Q: The target is a probable Fe(2+)-trafficking protein from Koribacter versatilis, with this sequence: MAHMVKCVKLGREAEGLEEPPFDSELGQKIYNNVSAEAWRGWTEHQKMLLNEYRLQPWKKEHQEFLVQQMEAYFFGEGSEAPKEFVPPSH

The starting binder is a nanobody: QLQLVESGGGLVQAGGSLRLSCTASGSTYLMGWFRQGPGKEREFVAVITLDLRMTYYVDSVKGRFTISRDNAKNTLYLQMNSLKSEDTAVYYCAALSSLDYDSKYYWGKGTRVTVSS

Structure prediction before any mutation:
């Protein structure tokens, strides 16, 4: 039983996720608009962000940065880090 | 609601080993171990990003502790070798069920580790 979505990232109809990735408004938005294929692309992109910015994913500020990057990845044309967020100096 | 159940704590001689376990009731983005020693703040020990398979350790345990997981059982492990008296603490399993603006940690009740010199 496939959940089909009009994937905003791929620009076409594709198989979606089996369930929302988060129990939230953002999670529902992703479930309705993002394919499983695009989601896998995000998980690889997230890995690159963790490595490039040397993020500590247990820290709230770094989690917030990742959420903003995820929103930009799927729904934006690009994103800037929040003004209050300063990536680690490395 | 995510539930975390830890086990494996105990009394051990310095230089010894223990293995901690934590079973989660559902899917998680991140799981890890934090500890609180006598009179100290809770501190980060080790975490693993489950889908990304990336691990992180605090410097004081690197090379002595190994975090791992069993995806089929939703179980997190911490292998603690070459234990020192400063490792004495209550060890807490922690998890982040998702990555969202409203994300919050879930915590286990903790398991006590005492390292005698």
């Amino acid at each position: 039983m496939a959940h089909m979505v009009k994937c905003v990232k791929l620009g076409r109809e594709a198989e979606g996720l089996e369930e929302p990735p988060f129990d939230s408004e953002l999670g529902q938005k992703i479930y309705n608009n993002v394919s499983a294929e695009a989601w896998r692309g995000w998980t690889e992109h997230q890995k690159m962000l963790l490595n490039e910015y040397r993020l500590q994913p247990w820290k709230k500020e770094h989690q917030e940065f990742l959420v903003q990057q995820m929103e930009a990845y799927f729904f934006g044309e690009g994103s800037e880090a929040p003004k209050e967020f300063v990536p680690p100096s490395h | 609601q995510l539930q975390l159940v830890e086990s494996g704590g105990g009394l051990v001689q310095a230089g010894g080993s223990l293995r901690l376990s934590c079973t989660a009731s559902g899917s998680t983005y991140l799981m890890g171990w934090f500890r609180q020693g006598p009179g100290k703040e809770r501190e980060f020990v080790a975490v693993i990003t489950l889908d990304l398979r990336m691990t992180y350790y605090v410097d004081s345990v690197k090379g002595r502790f190994t975090i791992s997981r069993d995806n089929a059982k939703n179980t997190l492990y911490l292998q603690m070798n070459s234990l020192k008296s400063e490792d004495t603490a209550v060890y807490y399993c922690a998890a982040l069920s998702s990555l969202d603006y409203d994300s919050k940690y879930y915590w286990g009740k903790g398991t006590r580790v005492t390292v005698s010199s």

Where does it sit, numbering each chain sequentially?

A: It covers the target's helices around Gln46 and Val67, plus loops carrying Phe22, Pro57 and Trp58. Every structure and effect on binding here is a computer prediction, presumably a reasonable guess, but not a measurement.

Q: What does S98R do in the binder?

A: Predicted affinity decreases sharply. Ser98 rests against the target's Phe22, and with arginine the binder has no reliable placement. A long, charged side chain may not fit there.

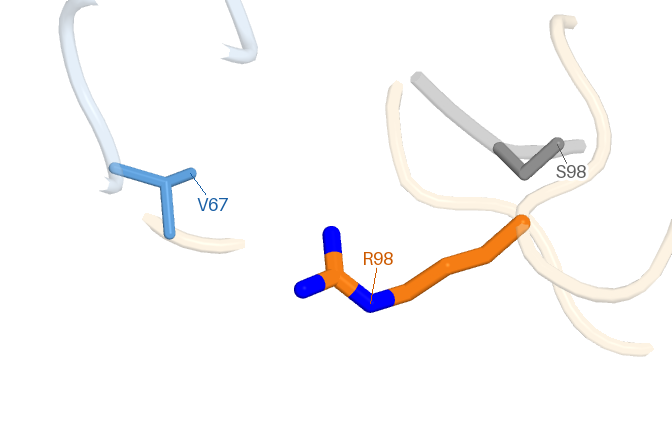
S98R near target Val67, with the old binder overlaid on the new pose, the old side chain gray, the new orange and target residues blue. These views use one predicted model apiece and draw its polar contacts as dashes; only those that persist from model to model count as bonds in the text.

Q: And S98I with S103F?

A: The predicted effect is strongly negative. Ser98 touches the target's Phe22, and Ser103's backbone hydrogen-bonds to its Lys60. With both enlarged, the pose is uncertain, and neither replacement can be singled out.

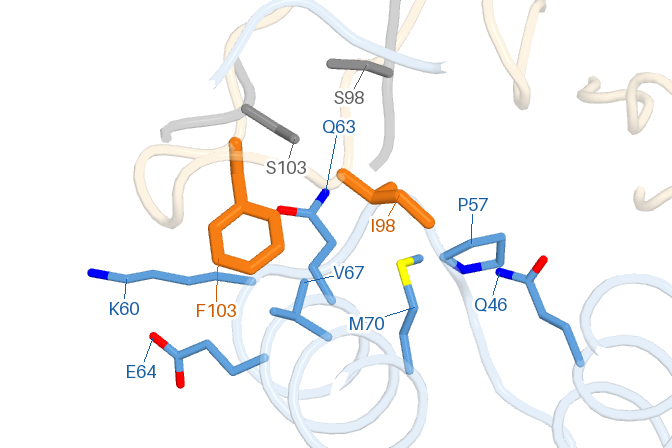
S98I and S103F, with target residues including Lys60, Gln63 and Val67.

Q: What about M54I with Y101S?

A: Predicted affinity falls steeply, and no convincing complex forms. Met54 normally lies against the target's Lys47 and Leu50, while Tyr101 covers its Val67, Gln68 and Glu71 and hydrogen-bonds to that glutamate. Serine probably cannot span this surface, though M54I may contribute.

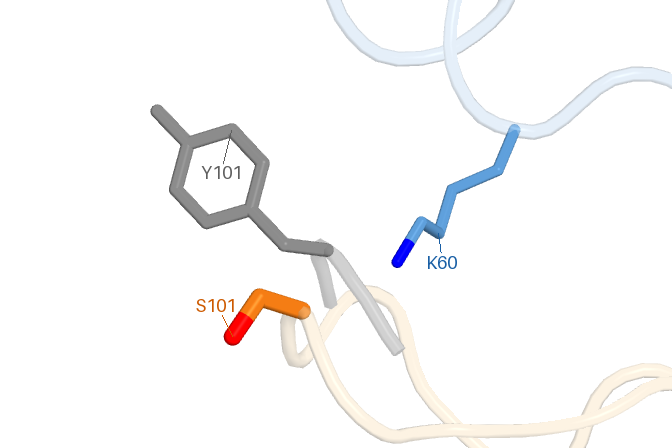
Y101S near target Lys60, with the old binder overlaid on the new pose.

Q: S103Y alone?

A: This design is predicted to lose much affinity, and its placement is unreliable. Ser103's bond to target Lys60 uses the backbone, which tyrosine also has, so the ring's bulk is the likelier problem.

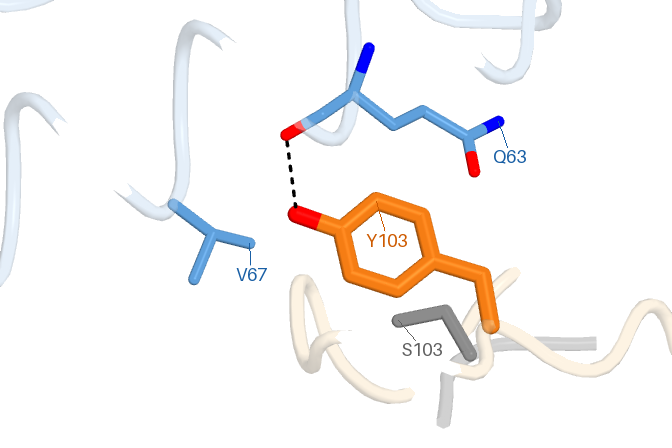
S103Y with target Gln63 and Val67.

Q: How does Y101W fare?

A: Predicted affinity decreases greatly, leaving no dependable pose. Tryptophan remains aromatic, but is wider and lacks tyrosine's hydroxyl, the likely partner for target Glu71.

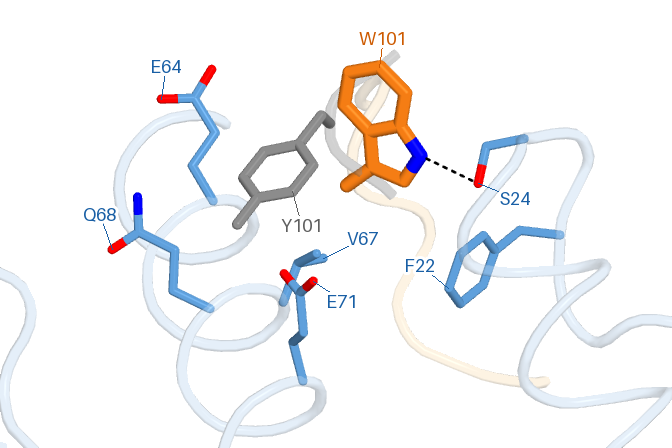
Y101W with target residues including Val67, Gln68 and Glu71.

Q: And L96V with Y105F?

A: The predicted effect is positive, and this design becomes the running best. Valine touches target Gln63 as leucine does. Phe105 stays against target Trp58 but gives up tyrosine's hydrogen bond to its backbone. These contacts do not explain the gain or show which replacement provides it.

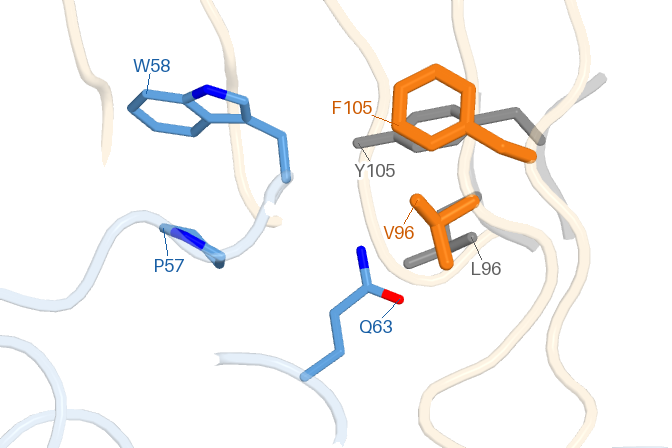
L96V and Y105F with target Pro57, Trp58 and Gln63.

Q: On that background, what do V47Y and T49L do?

A: Predicted affinity drops a long way. Position 47 adds target Pro57 to its Trp58 contact, and position 49 adds target Leu50 to Pro57. The binder's Tyr56 and Ser98 gain hydrogen bonds to the target backbone at His90 and Pro21. However, binder Leu30, Tyr56 and Val96 lose target Trp58, Pro57 and Gln63, respectively. The added bulk may shift the binder out of its seat.

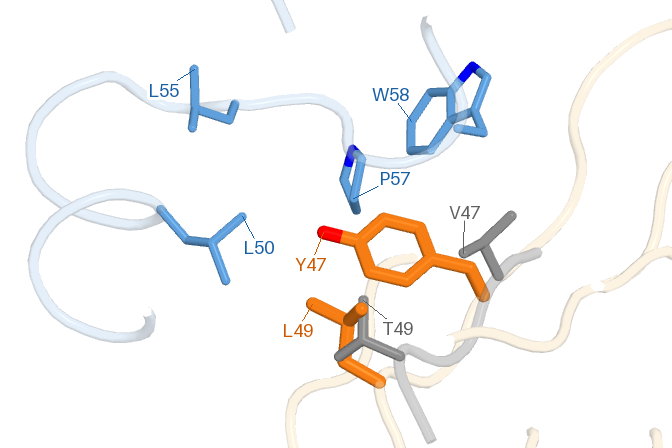
V47Y and T49L with target Leu50, Leu55, Pro57 and Trp58.

Q: What about Y29W?

A: Its predicted effect is heavily negative. Tyr29 hydrogen-bonds to target Gln46, whereas tryptophan leaves the complex poorly defined, perhaps because it cannot offer a polar group in the same place.

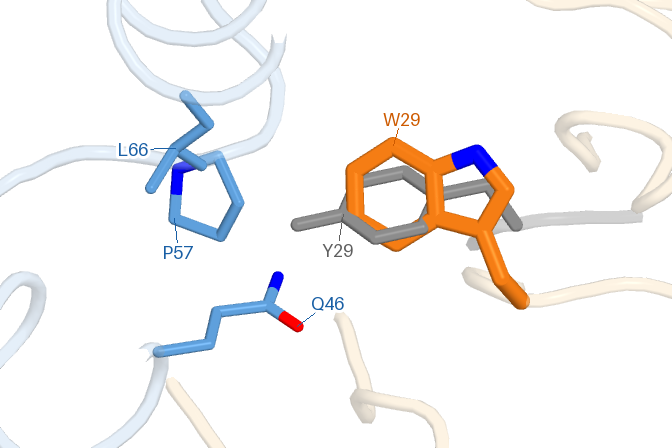
Y29W with target Gln46, Pro57 and Leu66.

Q: Y29N with T49L?

A: Predicted affinity decreases sharply, with no trustworthy pose. Asparagine may be too short to reach target Gln46, but Thr49, against target Pro57, changes too, so the cause is unclear.

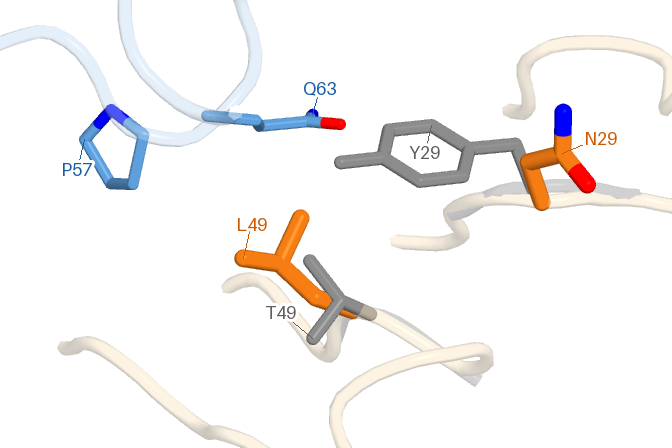
Y29N and T49L near target Pro57 and Gln63, with the old binder overlaid on the new pose.

Q: And L52I with V96L?

A: Predicted affinity is about unchanged, so the running best stays. Position 52 keeps target Thr43 and Gln46 and trades Lys47 for Leu50, while position 96 still meets target Gln63. Binder Thr49 and Met54 lose target Pro57 and Lys47, respectively, at no evident net cost.

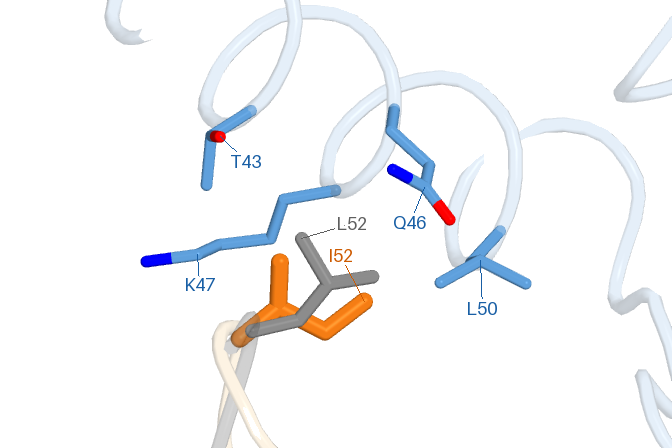
L52I with target Thr43, Gln46, Lys47 and Leu50.

Q: What does S98G do?

A: The predicted effect is probably negative. Serine touches target Phe22, while glycine makes no consistent contact and may also loosen the binder's loop.

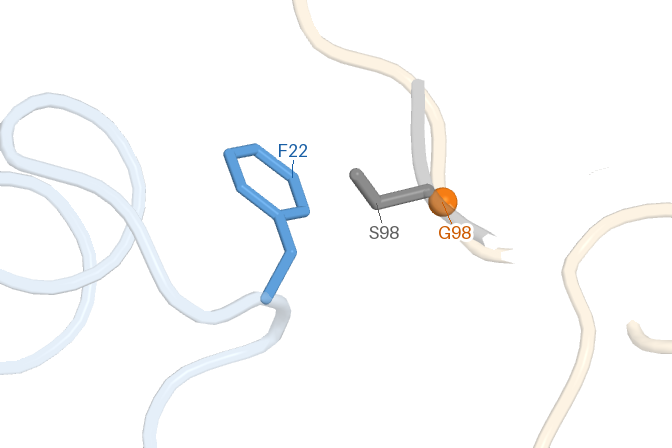
S98G with target Phe22.

Q: V47F?

A: There is a large decrease in predicted affinity, and the placement becomes uncertain. Val47 sits against target Trp58 along with the binder's Phe34, Phe44 and Tyr56, so another ring probably crowds that pocket.

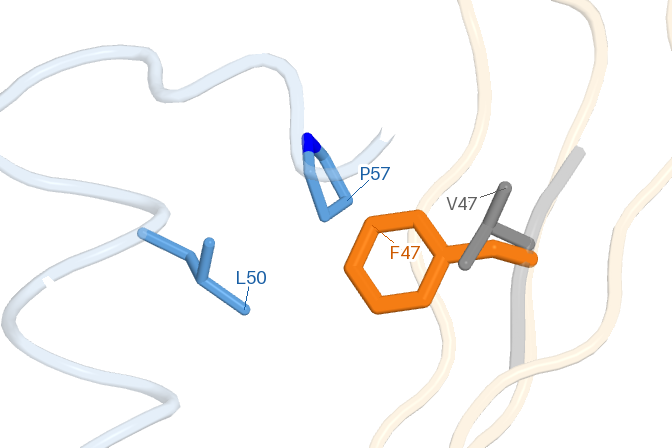
V47F near target Leu50 and Pro57, with the old binder overlaid on the new pose.

Q: How about V47Y with Y56L?

A: The predicted effect is strongly negative, with no settled pose. Both original residues touch target Trp58, and Tyr56 also covers its Pro57. Crowding at 47, losing the ring at 56, or both could be responsible.

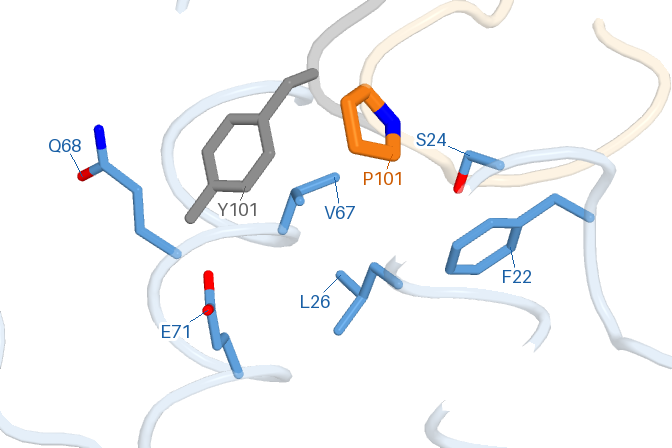
Y101P with target residues including Phe22, Val67 and Glu71.

Q: And what about Y101P?

A: Predicted affinity falls far below the running best. Proline keeps target Val67 and reaches Phe22, but loses both the packing and the hydrogen bond with Glu71. Binder Leu30, Thr49 and Val96 also lose contacts, suggesting that proline's rigid backbone disturbs the wider fit.

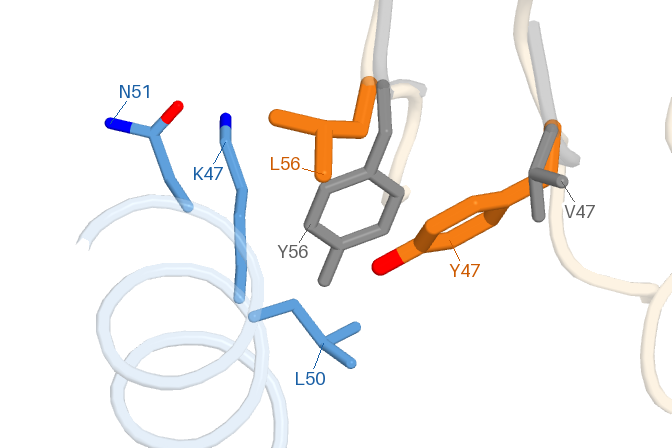
V47Y and Y56L near target Lys47, Leu50 and Asn51, with the old binder overlaid on the new pose.

Q: Y56I alone?

A: Predicted affinity decreases greatly, and the binder cannot be placed reliably. Tyrosine's flat ring likely suits the target's Pro57 and Trp58 in a way that a branched aliphatic side chain cannot match.

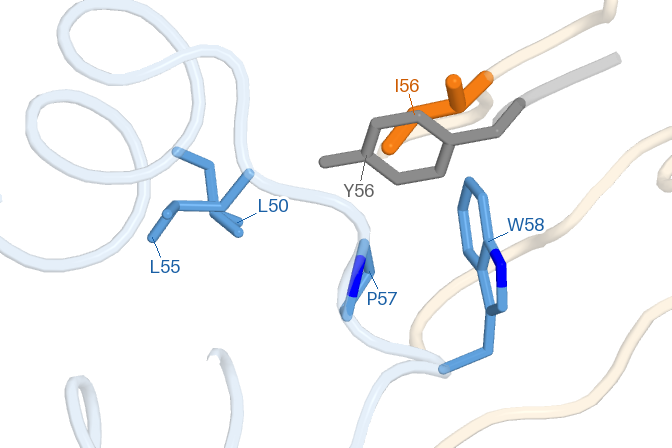
Y56I with target Leu50, Leu55, Pro57 and Trp58.

Q: And S98V?

A: The predicted effect is very negative. Serine's contact with target Phe22 gives way to an uncertain pose, suggesting that even a modest hydrophobic branch is unwelcome here.

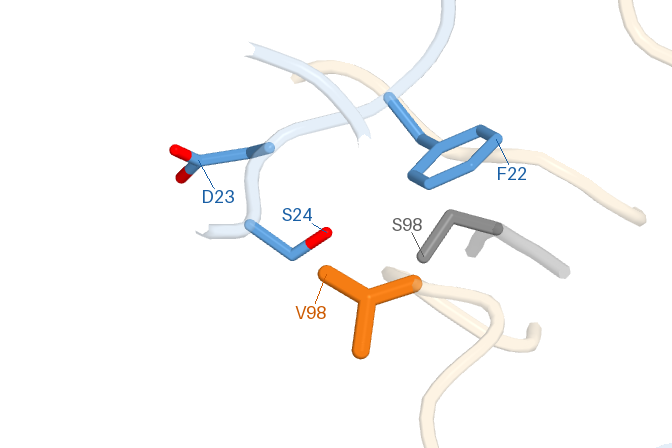
S98V with target Phe22, Asp23 and Ser24.

Q: What does T49I do?

A: Predicted affinity increases, making this design the running best. Isoleucine keeps threonine's contact with target Pro57 and adds Leu50, although binder Leu30 leaves target Trp58. It retains threonine's branching near the backbone while exchanging the hydroxyl for hydrocarbon, which plausibly suits this nonpolar patch.

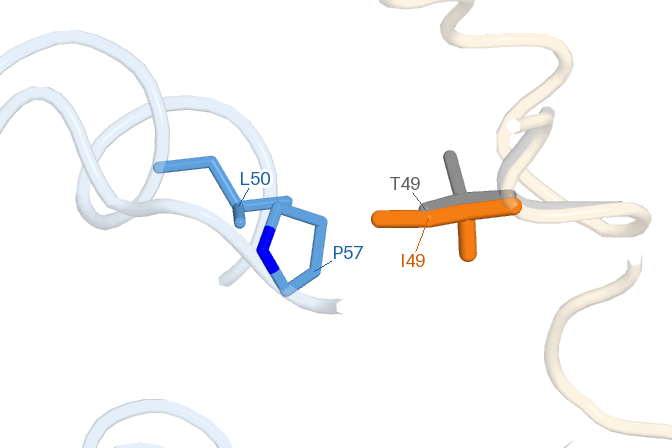
T49I with target Leu50 and Pro57.

Q: And F105Y?

A: The predicted effect is slightly positive, and the replacement is carried forward. Where phenylalanine leans on target Trp58, the restored tyrosine hydrogen-bonds to its backbone. Binder Tyr101 loses a backbone bond to target Lys60, which may limit the gain.

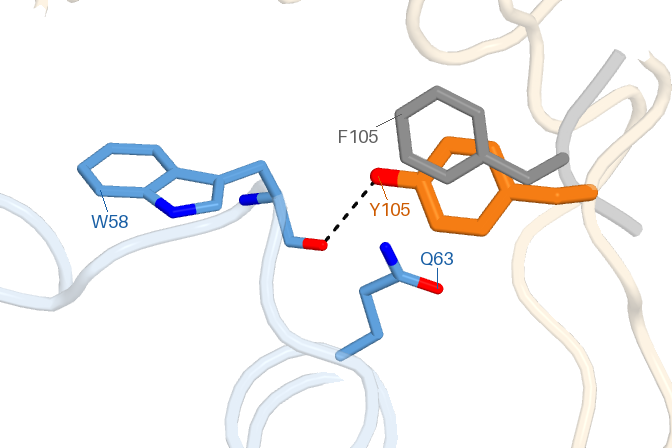
F105Y with target Trp58 and Gln63.

Q: What about L52I alone?

A: Predicted affinity holds roughly level, so Leu52 stays. Both isomers touch target Thr43, Gln46 and Lys47. Elsewhere, binder Tyr105 gains contact with target Lys60, while Tyr101 stops packing against target Glu71.

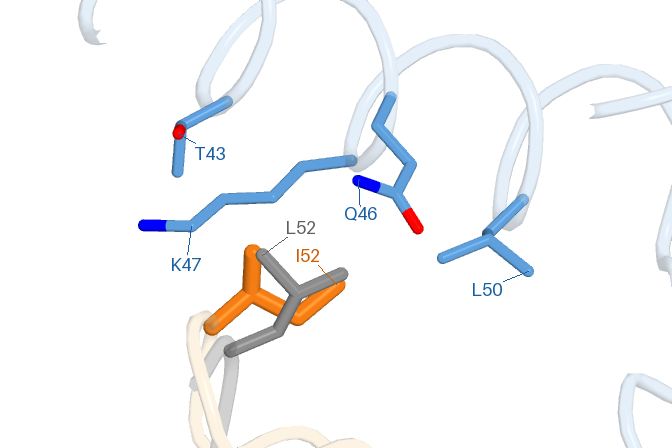
L52I with target Thr43, Gln46, Lys47 and Leu50.

Q: Which design is best overall?

A: The one differing from the start by T49I and L96V, with far higher predicted affinity and a confidently modelled interface: QLQLVESGGGLVQAGGSLRLSCTASGSTYLMGWFRQGPGKEREFVAVIILDLRMTYYVDSVKGRFTISRDNAKNTLYLQMNSLKSEDTAVYYCAAVSSLDYDSKYYWGKGTRVTVSS

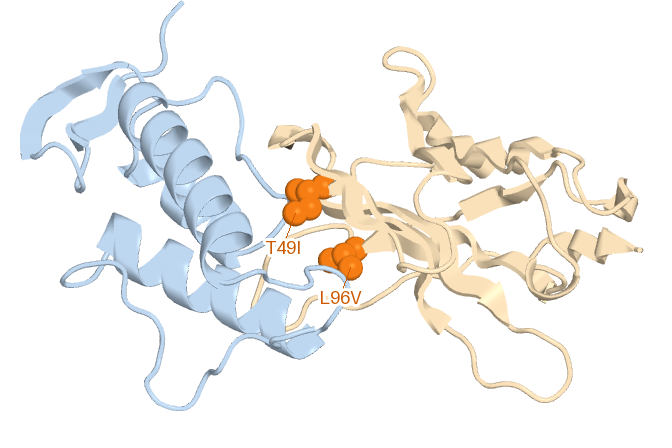
The whole final complex, with the target pale blue, the binder pale orange and side chains that differ from the start as orange spheres.

Q: What does this target want from a binder?

A: The predictions favor a hydrophobic cradle for the target's Pro57 and Trp58, with compact Val47 among aromatic Phe34, Phe44 and Tyr56, and Ile49 reaching target Leu50. They also favor tyrosines at binder positions 29, 101 and, slightly, 105, bonding to the target's Gln46, Glu71 and Trp58 backbone. Binder Met54 and Leu99 cover the helices, while position 52 accepts leucine or isoleucine. Val96 is retained, though its own contribution is unresolved. The predictions favor keeping serine at 98 and 103, and avoiding larger residues there, rings at 47, loss of the ring at 56, or tryptophan in place of Tyr29 or Tyr101.